# Nanobody changes against a DUF4936 family protein

The target is a DUF4936 family protein from Pseudomonadota.

Target sequence: MTDLYVYYRVARPRLTEARAAAAAVLDTMAASSGVTGTLHQRADDALTWMEVYRNIPDADPFLVTLDAAVDAAGLMACLDGERHVERFILCA

Starting nanobody, numbered sequentially rather than by an antibody scheme: QVKLQESGGGLVQPGESLTLSCAVSVRIEQVFLAGWYRQAPGKQREMVASIHRDGGSAYLDSVKGRFTVSRDNTKNTVKLQMNSLKPEDTAIYYCNALLGEDGKASLYWGQGTQVTVSS

Co-folded model of the target and the binder:
């Protein structure tokens, strides 16, 4: 089981579009995999967002689907800089 | 309205093969990701295979080496070749397609086709 933490900075002029795109990504992942993600903003920076996906059974196919959802929703065009993906597993 | 129609399901013996097809009502090149999912009675739906428009594919571990997903652009279909079928593969198989239009992602599902592998 893998947890994913995905974070990026939103370009301020694109905030409305970014919110819609991120929502579409989360909805797509829930509909395809049953994994319900959550969207967070950094407490001290409202333009730095984090998507959290927990308890992913098979991370590689999930990541392929996630990348496709990001492309389909046009999220990258709304960002200031790069999108980062971190994979974590529960400590034994 | 985007429509997906599965075909090719049926009843087979262990070790036999089936090919599932999914006809897509839009040009297949517009589909960012197409996939096959399955749901057995009393279980959650699980991803079986997916294929990206750039050709990359991913598989459920238990079907790797036995199942192959592909796109046929001339017939506007997504196919799932299922070899060496096992009773554990018994499920309703669904195709889906992920499209992006006007900055929105939309996921469309077919109605499903039954695959039964006798035990």
């Amino acid at each position: 089981m893998t947890d994913l933490y995905v974070y990026y900075r939103v370009a301020r002029p694109r905030l409305t579009e970014a919110r819609a795109a991120a929502a579409a990504v989360l909805d797509t992942m829930a509909a395809s995999s049953g994994v319900t993600g959550t969207l967070h903003q950094r407490a001290d920076d409202a333009l730095t967002w984090m998507e959290v996906y927990r308890n992913i059974p098979d991370a590689d196919p999930f990541l392929v689907t996630l990348d496709a959802a990001v492309d389909a929703a046009g999220l990258m065009a709304c960002l200031d800089g790069e999108r980062h993906v971190e994979r974590f597993i529960l400590c034994a | 309205q985007v429509k997906l129609q599965e075909s090719g399901g049926g009843l087979v013996q262990p070790g036999e093969s089936l090919t599932l097809s999914c006809a897509v009502s839009v040009r297949i090149e517009q589909v960012f990701l197409a996939g096959w999912y399955r749901q057995a009675p009393g279980k959650q739906r699980e991803m079986v295979a997916s294929i990206h428009r750039d050709g990359g594919s991913a598989y459920l571990d238990s079907v790797k080496g036995r199942f192959t997903v592909s796109r046929d652009n001339t017939k506007n279909t997504v196919k799932l070749q299922m070899n060496s079928l096992k009773p554990e593969d018994t499920a309703i198989y669904y195709c889906n397609a992920l499209l992006g239009e006007d900055g929105k992602a939309s996921l469309y599902w077919g109605q499903g086709t039954q695959v039964t592998v006798s035990s």

All structures and outcomes here are computed, and none comes from a binding measurement.

## L99F and L107Y

What happens when aromatic rings replace two CDR3 leucines of the starting design, our first reference?

Prediction: The mutant scores below the reference. Binder L107 normally rests against target A31 and S32, while L99 only grazes target A72. The mutant cannot be placed reliably, so crowding by either ring is only a guess.

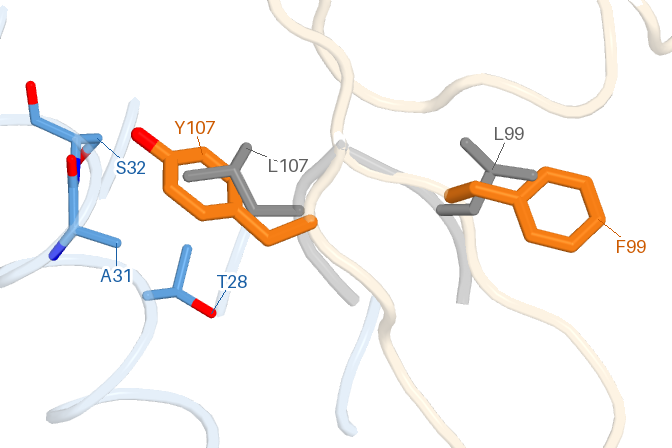
L107Y and L99F overlaid on the reference pose near target T28, A31 and S32, with old side chains gray, new ones orange and target residues blue. Each close-up shows one of several predicted models, with close polar atoms joined by dashes; the discussion ignores those that don't recur across predictions.

## F32Y, L33M and G100V

How does the binder respond to two CDR1 changes and a valine in CDR3?

Prediction: Predicted affinity falls, and the changes are dropped. In the reference, binder F32 lies against target D71 and A72, L33 meets target T65 and A68, and G100 skims target A72. With the mutant's pose uncertain, the contacts cannot identify a cause.

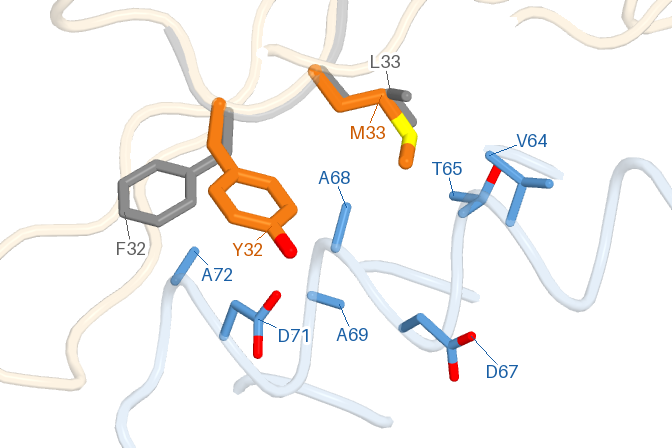
F32Y and L33M overlaid on the reference pose near target T65, A68, D71 and A72.

## Y59A and A105P

What follows from trimming a CDR2 tyrosine and putting proline into CDR3?

Prediction: The result is a large predicted gain, and this mutant becomes the reference. Binder P105 keeps alanine's contacts with target A72 and A73 and adds target A24. Its compact ring plausibly suits these small nonpolar residues and may stiffen the loop. Position 59 stays peripheral, while binder L33 and S50 gain contact with target V64, and M47 with target S33. Neither change is tested alone.

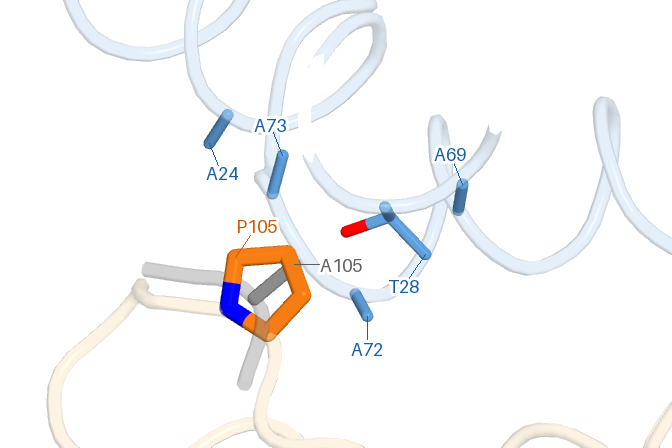
A105P beside target A24, A72 and A73.

## S50Q, R53L and S57G

What do these three CDR2 changes do together?

Prediction: Predicted affinity decreases sharply. Binder Q50 preserves serine's hydrogen bond to target T65 but loses its fit against target V64. Uncharged L53 cannot keep arginine's salt bridge with target D71, and position 57 remains marginal. Binder L33 and M47 also give up contacts, suggesting that the disturbance spreads beyond CDR2.

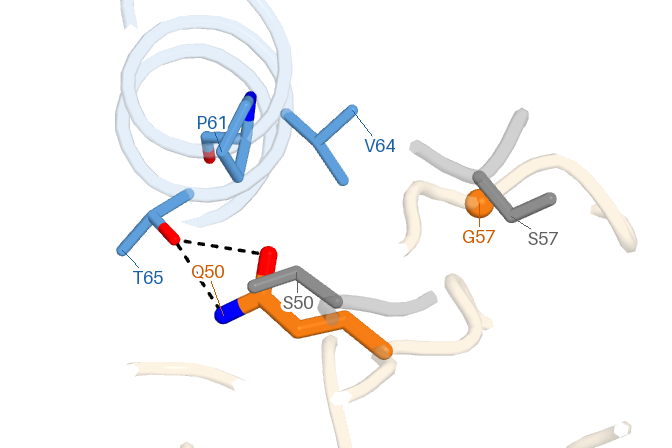
S50Q and S57G beside target P61, V64 and T65.

## F32V and P105F

What if CDR1 gives up an aromatic ring and CDR3 acquires one?

Prediction: The mutant ranks far lower. No dependable pose emerges. Valine at binder position 32 may be too short to cover target D71 and A72, or phenylalanine too bulky for proline's place beside target A24, A72 and A73.

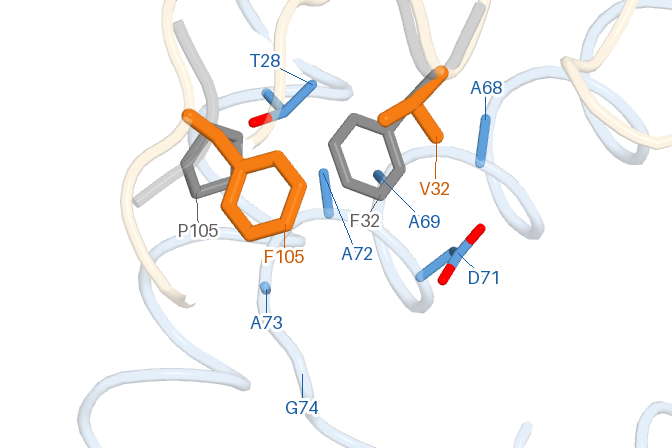
P105F and F32V overlaid on the reference pose near target D71, A72 and A73.

## F32W, H52M and L98W

How do tryptophans in CDR1 and CDR3 fare alongside a CDR2 methionine?

Prediction: There is a large predicted loss. The mutant's placement is uncertain, but the reference shows what is at stake. Binder L98 nestles among target T28, A68, A69 and A72, with F32 also touching target A72, so two tryptophans might compete for room. Methionine also lacks the polar group with which binder H52 hydrogen-bonds to target D71.

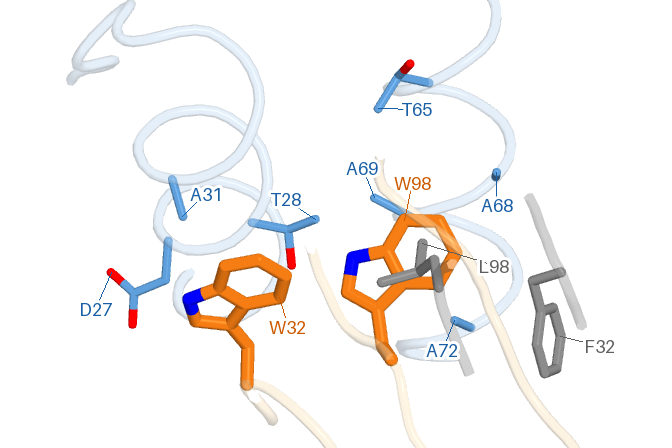
L98W and F32W near target T28, A68, A69 and A72.

## G103S and L107T

What is the effect of two small hydroxyl-bearing residues in CDR3?

Prediction: This mutant scores far below the reference. Its binding position is unresolved. Threonine may cover target A31 and S32 less well than binder L107 does. Binder G103 only brushes target A72 and A73, but glycine could allow a loop shape that serine resists.

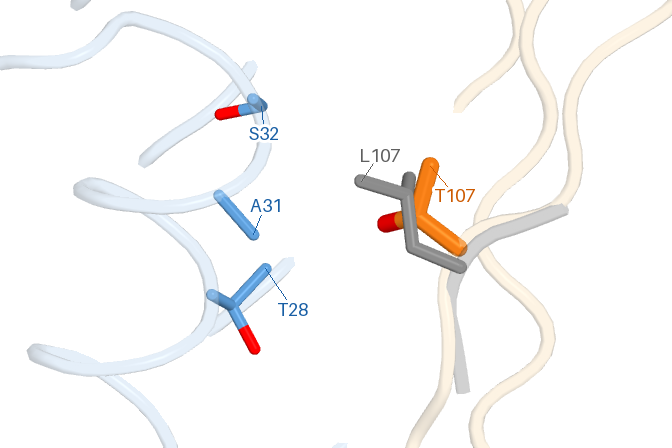
L107T overlaid on the reference pose near target T28, A31 and S32.

## F32Y, H52S and A58G

What happens when a CDR1 tyrosine accompanies two smaller CDR2 residues?

Prediction: Predicted affinity rises, and all three changes enter the reference. Binder Y32 keeps the ring against target D71 and A72. S52 gives up histidine's contact with target A68 and hydrogen bond to target D71, while G58 touches target D60 and P61 more lightly than alanine. Binder S50 now fits against target P61, so less bulk may let CDR2 settle differently. F32Y also appears in an earlier losing mutant, which shows how little a combination reveals about one change.

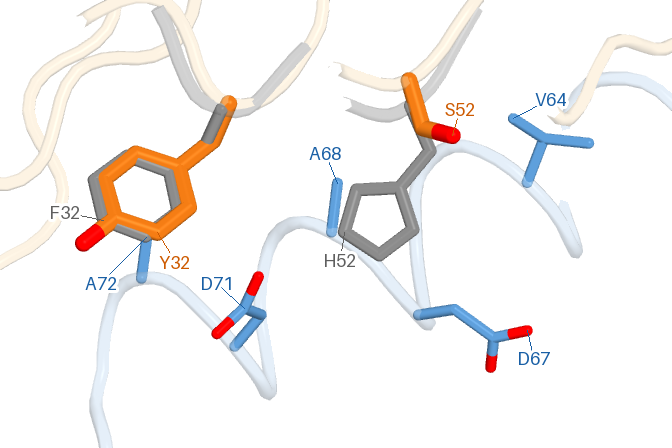
F32Y and H52S beside target V64, A68, D71 and A72.

## L33A, S57T and A59Y

How does shortening a CDR1 leucine combine with a CDR2 threonine and the return of Y59?

Prediction: The mutant ranks higher and takes over as the reference. Binder A33 retains only a faint touch on target A68, where leucine met target V64, T65 and A68. Positions 57 and 59 stay peripheral. Framework R45 of the binder gains a hydrogen bond to the backbone of target S32, but R53 loses its salt bridge, M47 leaves target T65 and L98 leaves target A72. These contacts do not readily explain the gain.

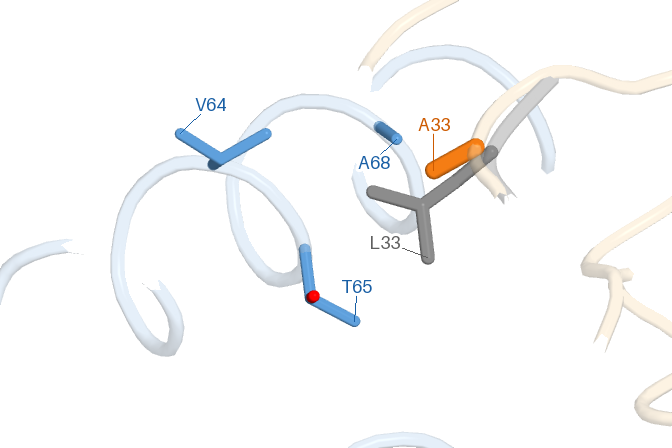
L33A beside target V64, T65 and A68.

## Y32M, G58A and K104I

What comes of placing a nonpolar side chain in each CDR?

Prediction: Predicted affinity falls steeply. None of the new residues stays in contact with the target, and binder R45 loses its hydrogen bonds to the backbone of target A31 and S32. Methionine may be a poor substitute for the flat ring on target D71 and A72. A58 occurs in earlier references, so alanine there is not always disruptive.

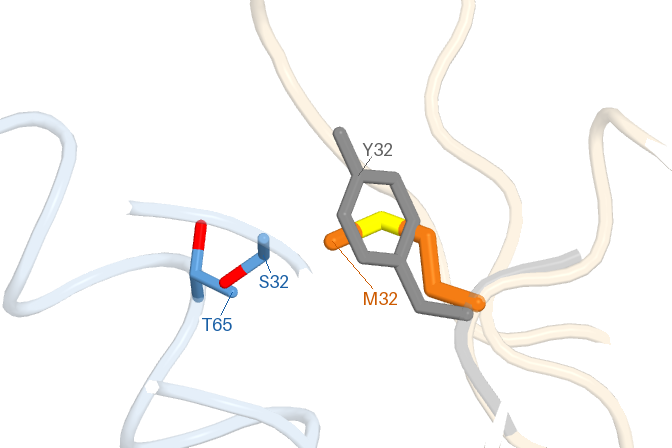
Y32M near target S32 and T65, with the old binder overlaid on the new pose.

## G56I and G58Y

What happens when two CDR2 glycines acquire large side chains?

Prediction: A large predicted loss follows. Binder Y58 presses against target P61 and V64, but I56 loses glycine's light touch on target V64. Elsewhere, binder Y37 leaves target S32 and R45 loses its backbone hydrogen bonds. The added bulk may tilt the nanobody, gaining local contact at the expense of the framework's hold.

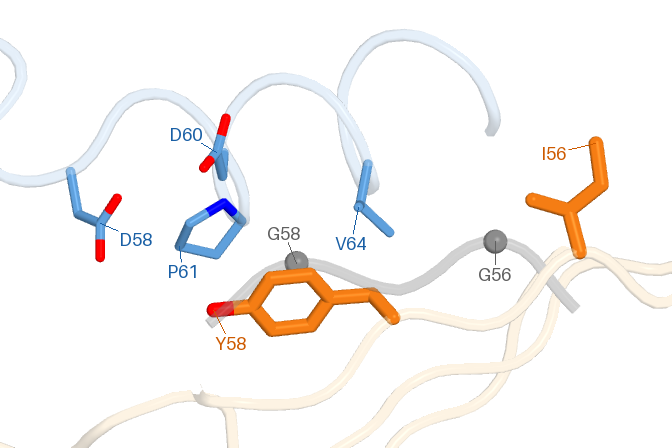
G58Y and G56I beside target D60, P61 and V64.

## T57L and K104L

Does leucine at one CDR2 and one CDR3 position make a difference?

Prediction: Predicted affinity is essentially unchanged, so the reference stays. Like threonine, binder L57 only skims target V64. L104 brushes target A24 as well as the A72 that lysine grazes. Both probably sit too near the edge to bury much nonpolar surface.

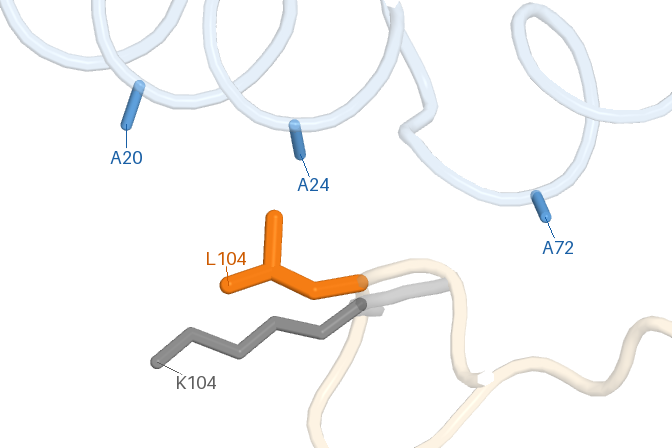
K104L near target A20, A24 and A72.

## Y32I, G58M and Y59R

How does a CDR1 isoleucine fare with methionine and arginine in CDR2?

Prediction: The mutant scores well below the reference, a large loss. No trustworthy pose is available. Binder I32 lacks the ring that covers target D71 and A72, and M58 may crowd target P61 and V64. Any attraction between binder R59 and target D60 remains speculative.

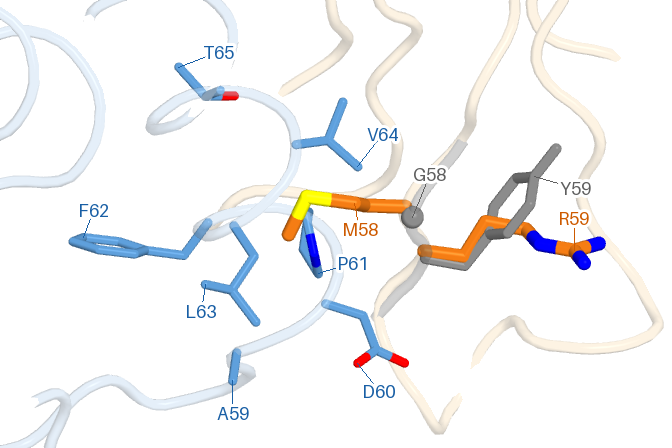
G58M and Y59R overlaid on the reference pose near target D60, P61 and V64.

## I51V, G58V and Y59R

What if Y32 stays and arginine accompanies two CDR2 valines?

Prediction: Predicted affinity again decreases sharply. Binder V58 makes firmer contact than glycine with target D60, P61 and V64, while V51 stays marginal and R59 forms no salt bridge. Binder S50 loses its hydrogen bonds to target T65 and the P61 backbone, and R45 loses its bond to target S32. Bulk at position 58 may push these polar partners apart.

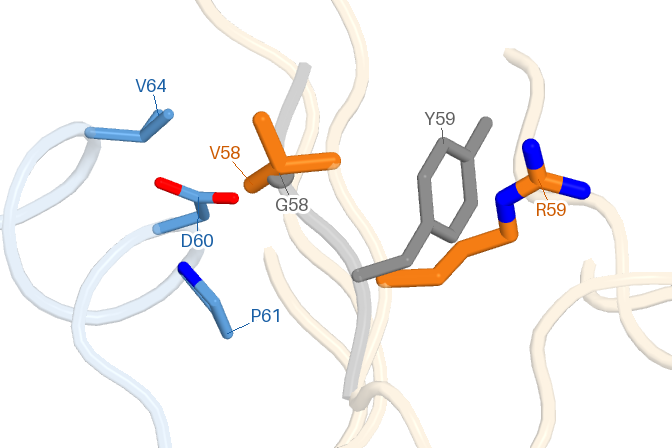
G58V and Y59R beside target D60, P61 and V64.

## Y32F and S52D

What follows from removing the CDR1 tyrosine's hydroxyl and adding a negative charge to CDR2?

Prediction: The mutant ranks about level with the reference and is not kept. Binder F32 covers target D71 and A72 as tyrosine does, suggesting that the ring matters more than the hydroxyl. D52 lies closer against target V64 than serine, without evident benefit.

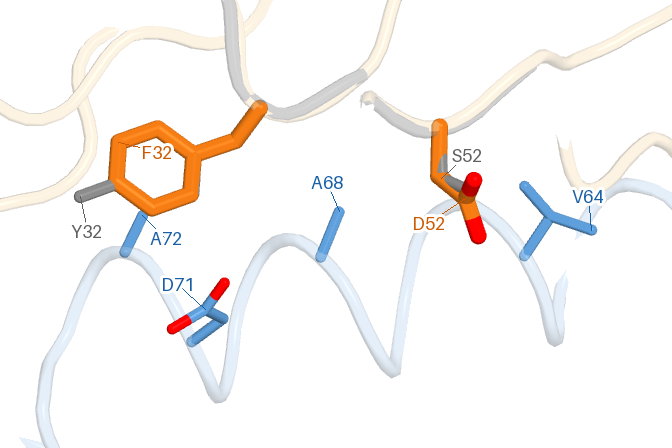
Y32F and S52D beside target V64, D71 and A72.

## E29D, E101D and P105V

What do shorter acids in CDR1 and CDR3 do alongside valine at position 105?

Prediction: There is no clear predicted gain or loss, and the reference stands. Neither acid engages the target, before or after. Binder V105 keeps proline's contacts with target A24, A72 and A73 and adds target T28, while R53 regains its salt bridge with target D71. Another compact nonpolar residue apparently fits here.

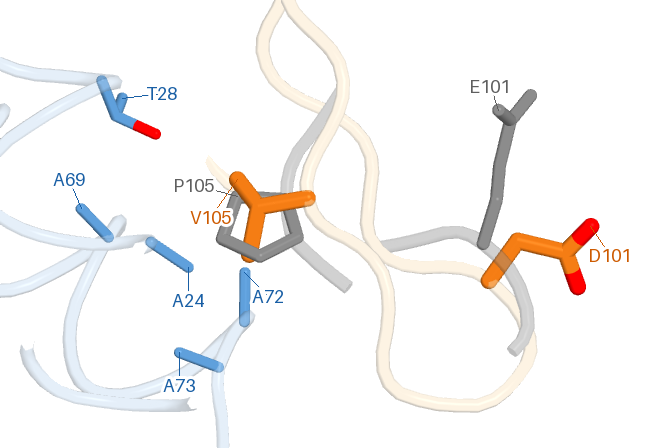
P105V and E101D with target A24, T28, A72 and A73.

## What this target wants

The best design is the reference left by L33A, S57T and A59Y. It differs from the start by F32Y, L33A, H52S, S57T, A58G and A105P, ranks far higher and has a confidently predicted interface.

Final sequence: QVKLQESGGGLVQPGESLTLSCAVSVRIEQVYAAGWYRQAPGKQREMVASISRDGGTGYLDSVKGRFTVSRDNTKNTVKLQMNSLKPEDTAIYYCNALLGEDGKPSLYWGQGTQVTVSS

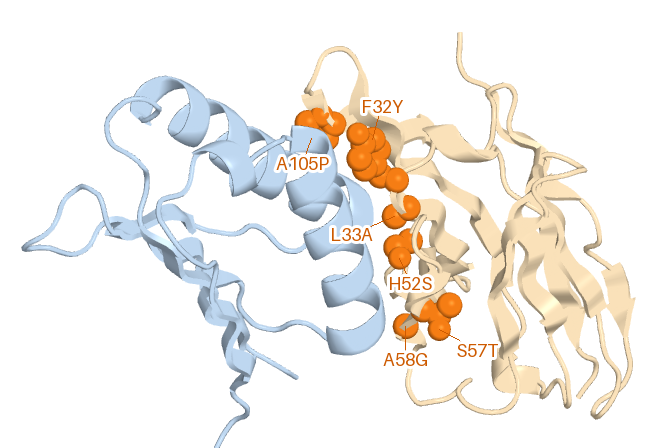
The final complex, with the target pale blue, the binder pale orange and side chains that differ from the start as orange spheres.

The predictions favor modestly sized nonpolar side chains against the target's alanine-rich helices. In the binder, that means proline or valine at 105 beside target A24, A72 and A73, leucine at 98 against target T28, A68 and A69, and leucine at 107 over target A31 and S32. Binder position 32 does best with tyrosine or phenylalanine on target D71 and A72.

Around target P61, V64 and T65, small binder residues are favored: a hydrogen-bonding serine at 50 and glycine at 58. The nanobody's framework also carries the modelled interface. Y37 and W109 meet target S32, R45 hydrogen-bonds to the backbone of target A31 and S32, M47 covers target S33, P61 and F62, and K64 forms a salt bridge with target D60.

Because the changes come in groups, blame is tentative. Still, the predictions discourage large rings at binder positions 98, 105 and 107, tryptophan or non-aromatic residues at 32, and anything larger than alanine at 58, especially when the new contact costs the hydrogen bonds of S50 or R45.